Editing a minibinder against a bacterial YheU family protein

Target, a bacterial YheU family protein or one domain of it: MLIPYDALLQLPKETLANLIREYLLGQVEDGSFTSLDEQELSGAIVQCQQALKQGKLVLEYSEEEESFAIRHADQVAKRQD

Starting minibinder, 90 residues: SELREKFEELIDDAIEIFSYIMDEDSIENLISRIEDMFENGSPKMALHFLKLILTQSRGELERVAKEKGDEEEIMEKYEKLMKKVKELLN

The site on the target has a helical part, running from Asp6 to Glu22, with Pro12 in a loop between helices. Beside it lie the start of the chain and a strand surface bearing Tyr61, Glu66 and Phe68. The binder meets this site mainly with its third helix, along with its second helix and residues around the end of its first.

All structures and binding effects described here are computed, and none has been measured. Each variant makes one edit to the template, the best design so far, and is judged against it. The starting minibinder is the first template.

Variant 1 changes the binder's histidine 48 to threonine. His48, on the third helix, rests against the target's Tyr61, Glu66 and Phe68 and hydrogen bonds to the backbone of Glu66. Can a small polar residue do this job?

Result: The edit is predicted to be very harmful and is dropped. The binder can no longer be placed on the target with confidence. Threonine probably lacks both the reach for the backbone bond and a ring to lay against the aromatic residues.

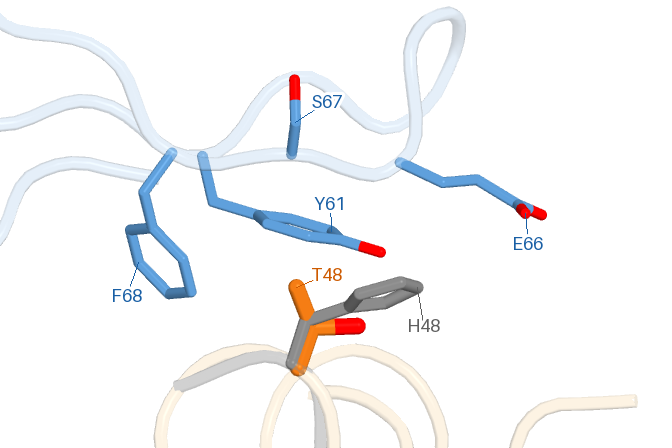
Histidine 48 to threonine, laid onto the template's pose near the target's Tyr61, Glu66 and Phe68, with the old side chain gray, the new one orange and target residues blue. Each close-up shows one of several predicted models, with close polar atoms joined by dashes; the text goes by what most predictions agree on, which may be fewer bonds.

Variant 2 changes methionine 45 to arginine. This third-helix methionine touches the target's Met1, Tyr61 and Phe68. What happens when it gives way to a charged side chain?

Result: The predicted effect is neutral, and the template keeps Met45. Arginine still lies against Met1 and Tyr61, gives up Phe68 and forms a salt bridge with the target's Glu63. The new charge pair may roughly repay the lost packing.

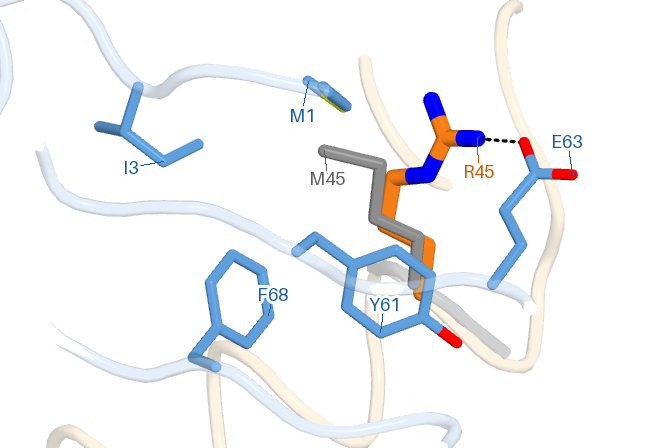
Methionine 45 to arginine, with the target's Met1, Tyr61, Glu63 and Phe68.

Variant 3 changes methionine 22 to lysine. Met22 sits in the loop after the binder's first helix and leans on the target's Pro12. Will another long, flexible side chain serve?

Result: Predicted binding is far weaker, with no reliable placement of the binder, so Met22 stays. Lysine resembles methionine in shape but ends in a charge, which is likely a poor match for the nonpolar proline ring.

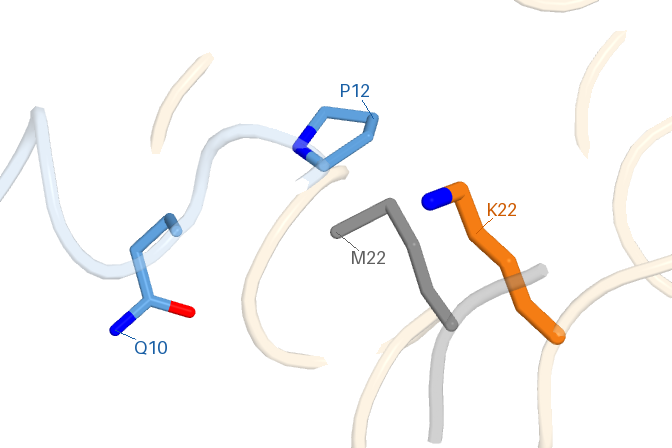
Methionine 22 to lysine, beside the target's Gln10 and Pro12.

Variant 4 changes leucine 30 to isoleucine. Leu30, on the second helix, only grazes the target's Leu11. Does moving a branch of the side chain matter?

Result: The edit is predicted to be beneficial, and Ile30 enters the template. It settles against the target's Gln10 and Leu11. Elsewhere, the binder's Ser26 now touches Gln10 and its Phe49 reaches the target's Ile3. Branching closer to the backbone seems to fit this surface better and may help neighbouring residues seat themselves.

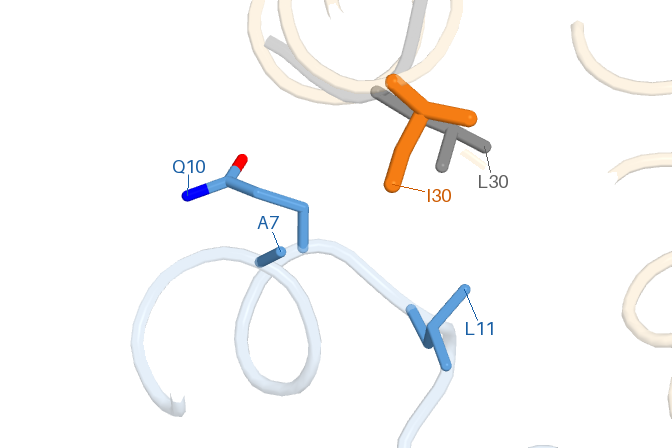
Leucine 30 to isoleucine, with the target's Ala7, Gln10 and Leu11.

Variant 5 changes phenylalanine 49 to methionine. In the template, this third-helix ring contacts the target's Ile3 and Phe68. How does a flexible nonpolar chain compare?

Result: The predicted effect is negative, and Phe49 remains. Methionine keeps Phe68 but trades Ile3 for Leu11. The binder's Ile30 gains the target's Pro12 and its Arg33 bonds to Gln10, while Ile21 and Ser26 lose their contacts with those same residues. The rigid ring probably fills its space better and holds the wider interface in register.

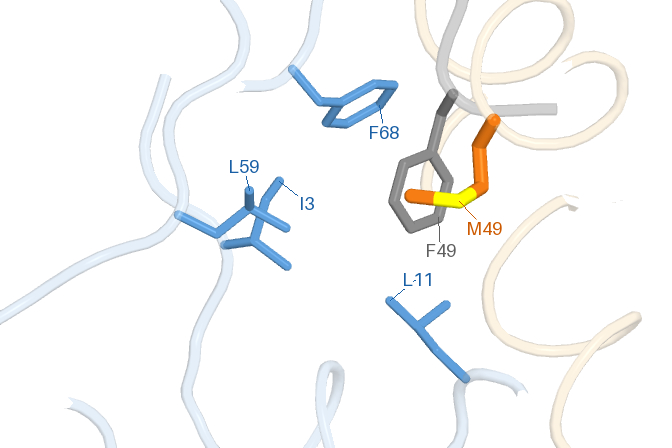
Phenylalanine 49 to methionine, among the target's Ile3, Leu11, Leu59 and Phe68.

Variant 6 changes isoleucine 21 to glycine. Ile21, at the end of the first helix, lies against the target's Pro12. What follows from removing its side chain?

Result: Predicted binding is weaker, and the edit is set aside. Glycine hardly reaches Pro12. The likely cost is lost nonpolar cover for the proline, and glycine may also loosen the end of the helix.

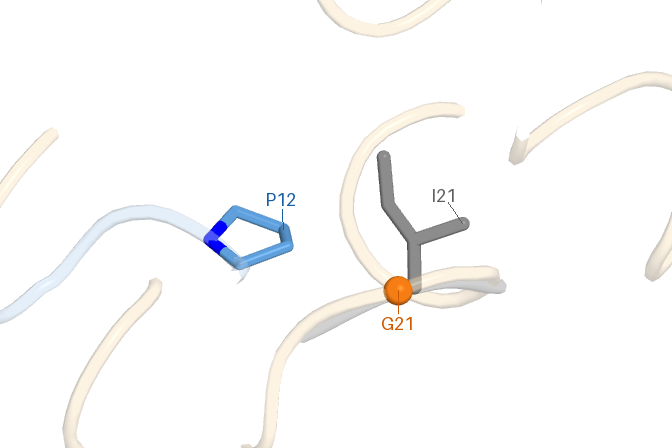
Isoleucine 21 to glycine, next to the target's Pro12.

Variant 7 changes glutamate 60 to glutamine. Glu60, on the third helix, touches the target's Glu14, with their negative charges close together. What does an amide of the same size do here?

Result: This edit is predicted to be helpful, and the template now carries Gln60 along with Ile30. Glutamine still rests on Glu14. Because the contact survives while the charge goes, relief of repulsion is the likeliest explanation.

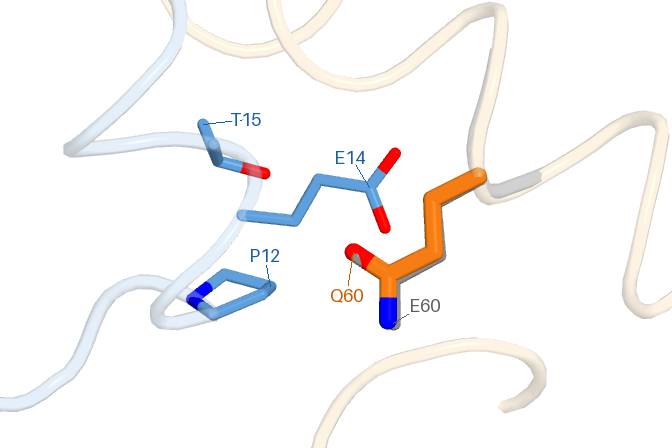
Glutamate 60 to glutamine, with the target's Pro12, Glu14 and Thr15.

Variant 8 changes methionine 22 to tryptophan, again at the loop position that leans on the target's Pro12. How does a large aromatic side chain fare?

Result: It is predicted to be strongly deleterious and is not kept. Tryptophan touches both Leu11 and Pro12 of the target, but the binder's Ile21 loses Pro12 and its Ser26 loses its packing and hydrogen bond with Gln10. The bulky ring appears to push its neighbours off the target, so the position seems to be selective about shape as well as charge.

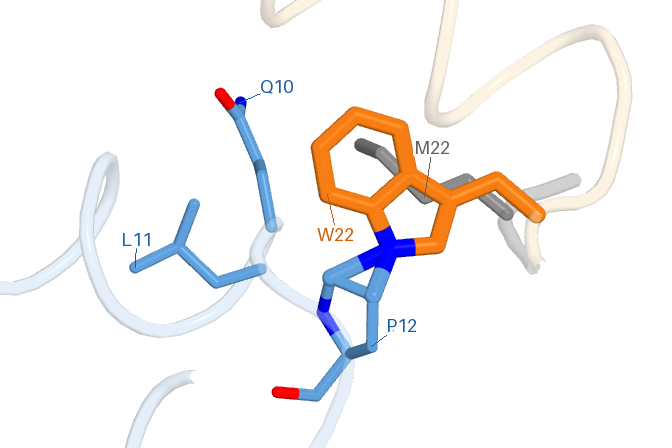
Methionine 22 to tryptophan, with the target's Gln10, Leu11 and Pro12.

Variant 9 changes histidine 48 to tyrosine. His48 still contacts the target's Tyr61, Glu66 and Phe68 and bonds to the Glu66 backbone. Can a different ring take its place?

Result: The edit is predicted to be harmful, though less so than threonine, and His48 stays. Tyrosine touches the same target residues but makes no backbone hydrogen bond, and the binder's Phe49 slips off the target's Ile3. Together the two variants suggest that a ring does part of the work and histidine's well-placed nitrogen adds to it.

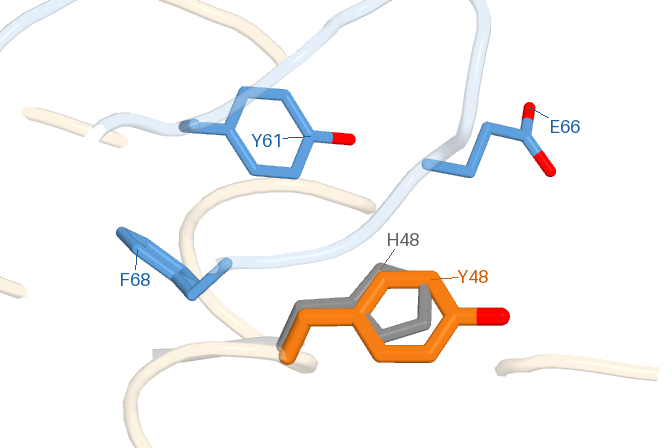
Histidine 48 to tyrosine, against the target's Tyr61, Glu66 and Phe68.

Variant 10 changes glutamine 56 to asparagine. Gln56, on the third helix, lies against the target's Thr15, Asn18 and Leu19. It hydrogen bonds to Glu22 and, through its backbone, to Asn18. What is the effect of shortening it by one carbon?

Result: The edit is predicted to be harmless but brings no gain, so the template is unchanged. Asparagine keeps the packing and the backbone bond and loses the bond to Glu22. That bond apparently contributes little.

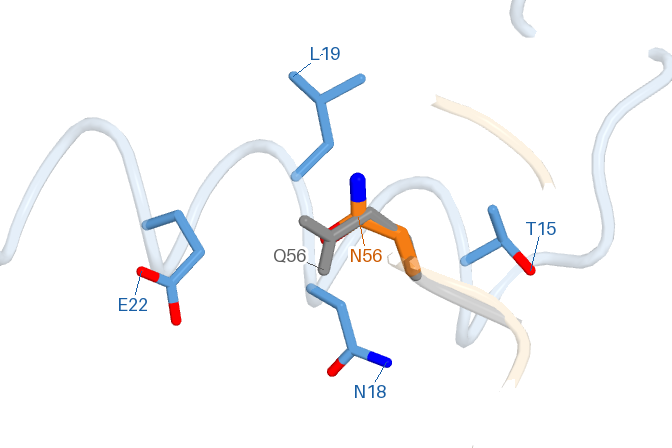
Glutamine 56 to asparagine, with the target's Thr15, Asn18, Leu19 and Glu22.

Variant 11 changes arginine 63 to tyrosine. The binder's Arg63, farther along the third helix, forms a salt bridge with the target's Glu14. Would an uncharged ring suit this spot?

Result: The predicted effect is strongly negative, and Arg63 is retained. Tyrosine finds no lasting contact with the target, and the binder's Lys44 no longer packs against Glu66. Losing the charge pair with Glu14 is the probable main cause.

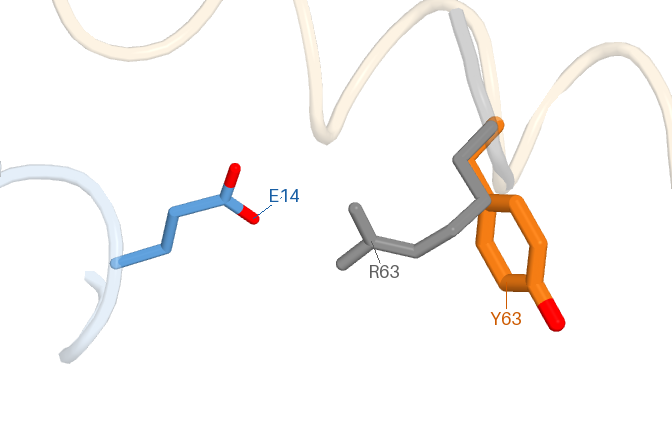
Arginine 63 to tyrosine, near the target's Glu14.

Variant 12 changes arginine 63 to lysine, at the same salt bridge with the target's Glu14. Are the two positive residues interchangeable?

Result: Predicted binding is weaker, although the drop is smaller than with tyrosine, and the edit is dropped. Lysine only brushes Glu14. Positive charge may retain some attraction, but arginine's longer reach and broad, forked tip seem necessary for a steady bridge.

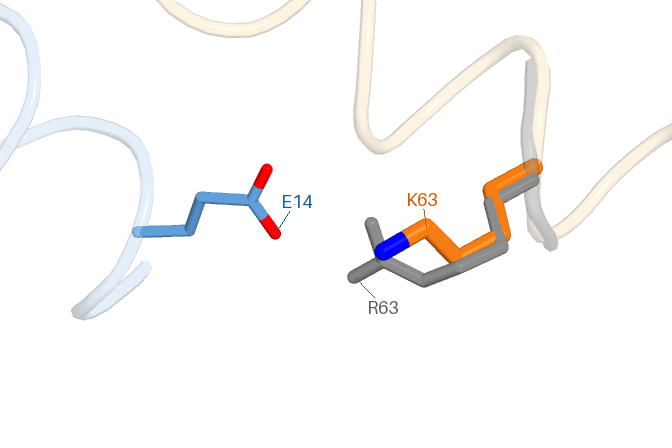
Arginine 63 to lysine, near the target's Glu14.

Variant 13 changes glutamine 56 to glycine. Gln56 covers the target's Thr15, Asn18 and Leu19, with hydrogen bonds to Asn18 and Glu22. How much depends on having a side chain here?

Result: The edit is predicted to be very harmful, so Gln56 stays. Only the backbone bond to Asn18 survives at this position. The binder's Gln60 also leaves Glu14, and a new salt bridge from its Arg33 to the target's Asp6 does not make up the loss. Since asparagine was tolerated, the cost probably lies in lost packing, perhaps compounded by glycine weakening the helix.

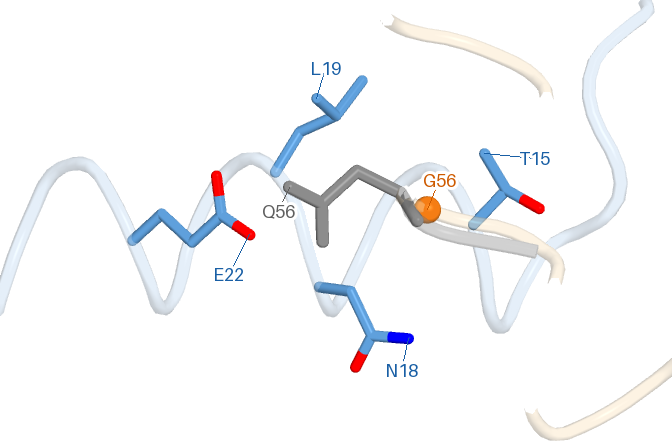
Glutamine 56 to glycine, with the target's Thr15, Asn18, Leu19 and Glu22.

Variant 14 changes serine 57 to arginine. In the template, this third-helix serine hydrogen bonds to the target's Thr15. What does a long, positive side chain do in its place?

Result: The edit is predicted to be severely deleterious and is discarded. No dependable bound arrangement emerges. A plausible reading is that the helix passes too close to Thr15 to leave room for arginine.

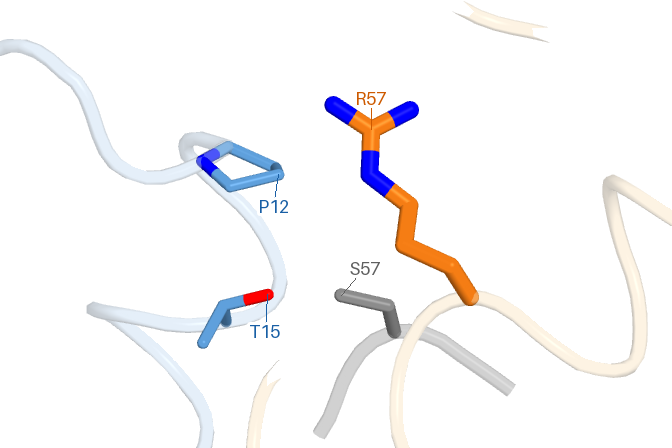
Serine 57 to arginine, beside the target's Pro12 and Thr15.

Variant 15 changes serine 57 to leucine. Can nonpolar contact replace the serine's hydrogen bond to the target's Thr15?

Result: The predicted effect is negative, though milder than with arginine, and Ser57 remains. Leucine lies against Thr15 but cannot hydrogen bond to it. Both replacements are larger than serine, which suggests a tight spot suited to a small polar group.

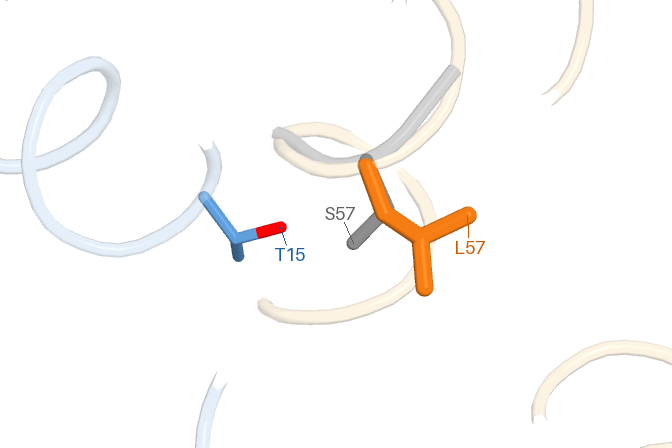
Serine 57 to leucine, against the target's Thr15.

Variant 16 changes isoleucine 53 to threonine. Ile53, on the third helix, presses on the target's Leu11. How does a smaller, polar residue with the same branching perform?

Result: Predicted binding is weaker, and the template keeps Ile53. Threonine just skims the target's Leu11 and Thr15. The binder's Gln56 loses its bond to Glu22, while its Arg33 gains a salt bridge with Asp6. Leu11 probably needs a full-sized nonpolar partner.

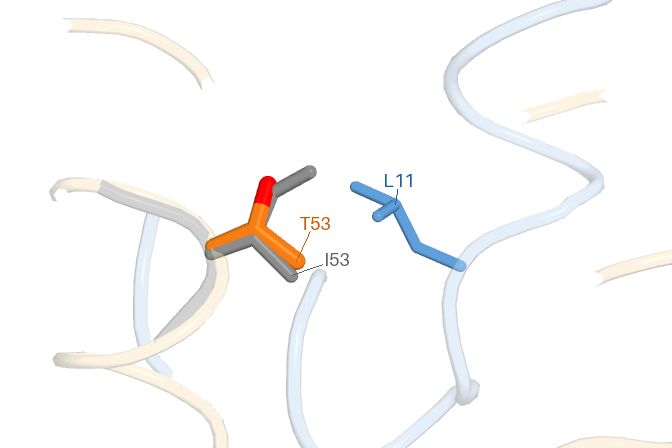
Isoleucine 53 to threonine, next to the target's Leu11.

Variant 17 changes methionine 22 to histidine. Could a compact, polar ring take over the contact with the target's Pro12?

Result: The predicted effect is strongly negative, the binder's position becomes uncertain, and Met22 is kept. Lysine, tryptophan and histidine all fare badly in this loop. Methionine may suit it by being slim, flexible and nonpolar at once.

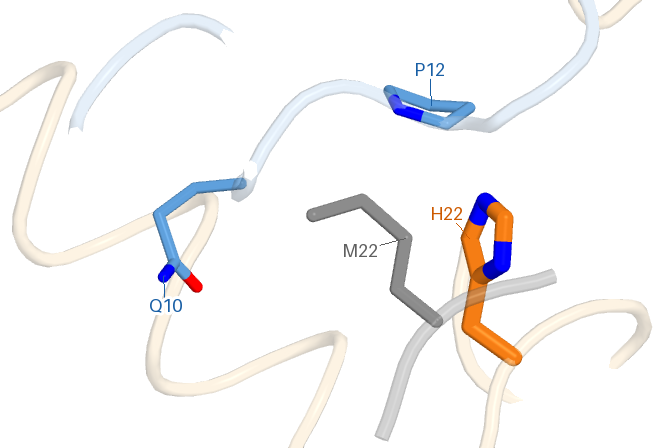
Methionine 22 to histidine, beside the target's Gln10 and Pro12.

Variant 18 changes arginine 33 to tyrosine. Arg33, on the second helix, lies across the target's Pro4 and Ala7. What happens when an aromatic ring replaces it?

Result: The edit is predicted to be neutral and is not adopted. Tyrosine covers the same target residues, although the binder's Ser26 loses its hydrogen bond to Gln10. In this template the position seems to supply mainly surface contact, which either side chain can provide.

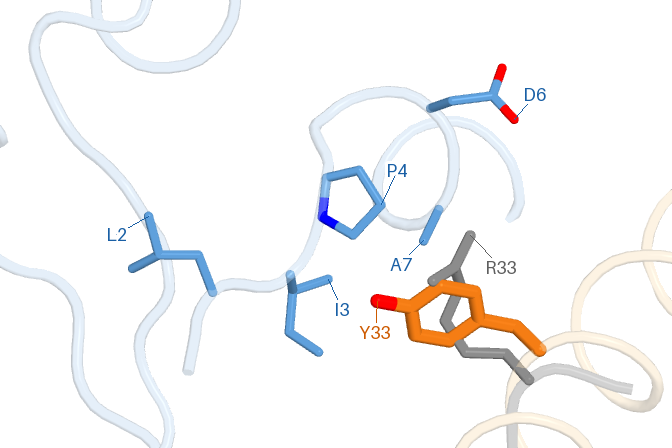
Arginine 33 to tyrosine, with the target's Ile3, Pro4, Asp6 and Ala7.

Variant 19 changes serine 42 to alanine. Ser42 sits in the loop before the third helix and has no persistent contact with the target. Does removing its hydroxyl make a difference?

Result: The predicted effect is positive, and Ala42 joins the template. Alanine makes no regular contact either. Elsewhere, the binder's Arg33 leaves the target's Pro4 and forms a salt bridge with Asp6, and its Lys44 stops packing on Glu66 but keeps their salt bridge. The contacts do not clearly explain the gain, since the Asp6 bridge also appeared in variants predicted to bind more weakly.

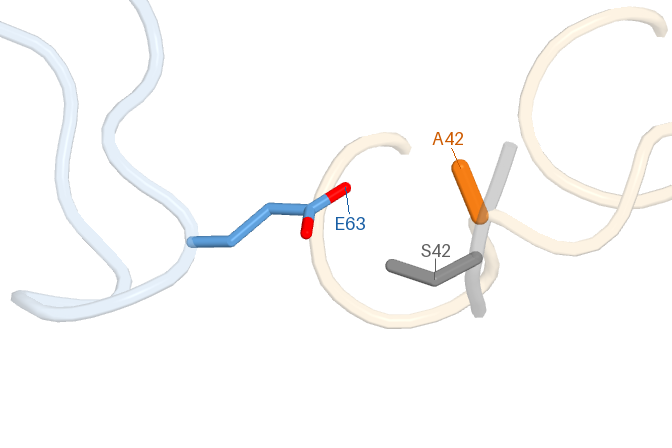
Serine 42 to alanine, with the target's Glu63.

The best design overall combines leucine 30 to isoleucine, glutamate 60 to glutamine and serine 42 to alanine. Its predicted binding is far stronger than that of the starting minibinder, and its interface is modelled with confidence.

Final sequence: SELREKFEELIDDAIEIFSYIMDEDSIENIISRIEDMFENGAPKMALHFLKLILTQSRGQLERVAKEKGDEEEIMEKYEKLMKKVKELLN

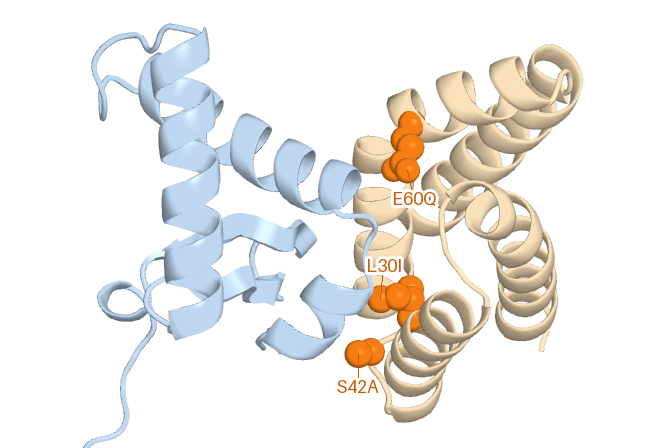
The whole final complex, with the target pale blue, the binder pale orange and the side chains that differ from the start as orange spheres.

For this target, the predictions favor close nonpolar packing around its Leu11 and Pro12. The binder supplies this with isoleucines at 21, 30 and 53 and methionine at 22, where charged, polar and bulky replacements all carry a large predicted cost. On the strand surface, they favor phenylalanine at binder position 49, against Ile3 and Phe68, and histidine at 48, which combines ring packing with a bond to the Glu66 backbone. The binder's Leu52 and Lys44 also make contacts here but were not varied.

Along the target's helix from Glu14 to Glu22, the predictions favor arginine at binder position 63 to pair with Glu14 and a neutral amide at 60 beside it. Position 57 suits a small hydrogen-bonding residue facing Thr15, and 56 suits glutamine or asparagine. Positions 33 and 45 each accept a quite different side chain, and alanine is preferred to serine at 42 for unclear reasons. The changes to avoid are a negative charge next to the target's Glu14, added bulk at binder positions 22 or 57, and stripping away the side chains that pack at 21, 48, 53 and 56.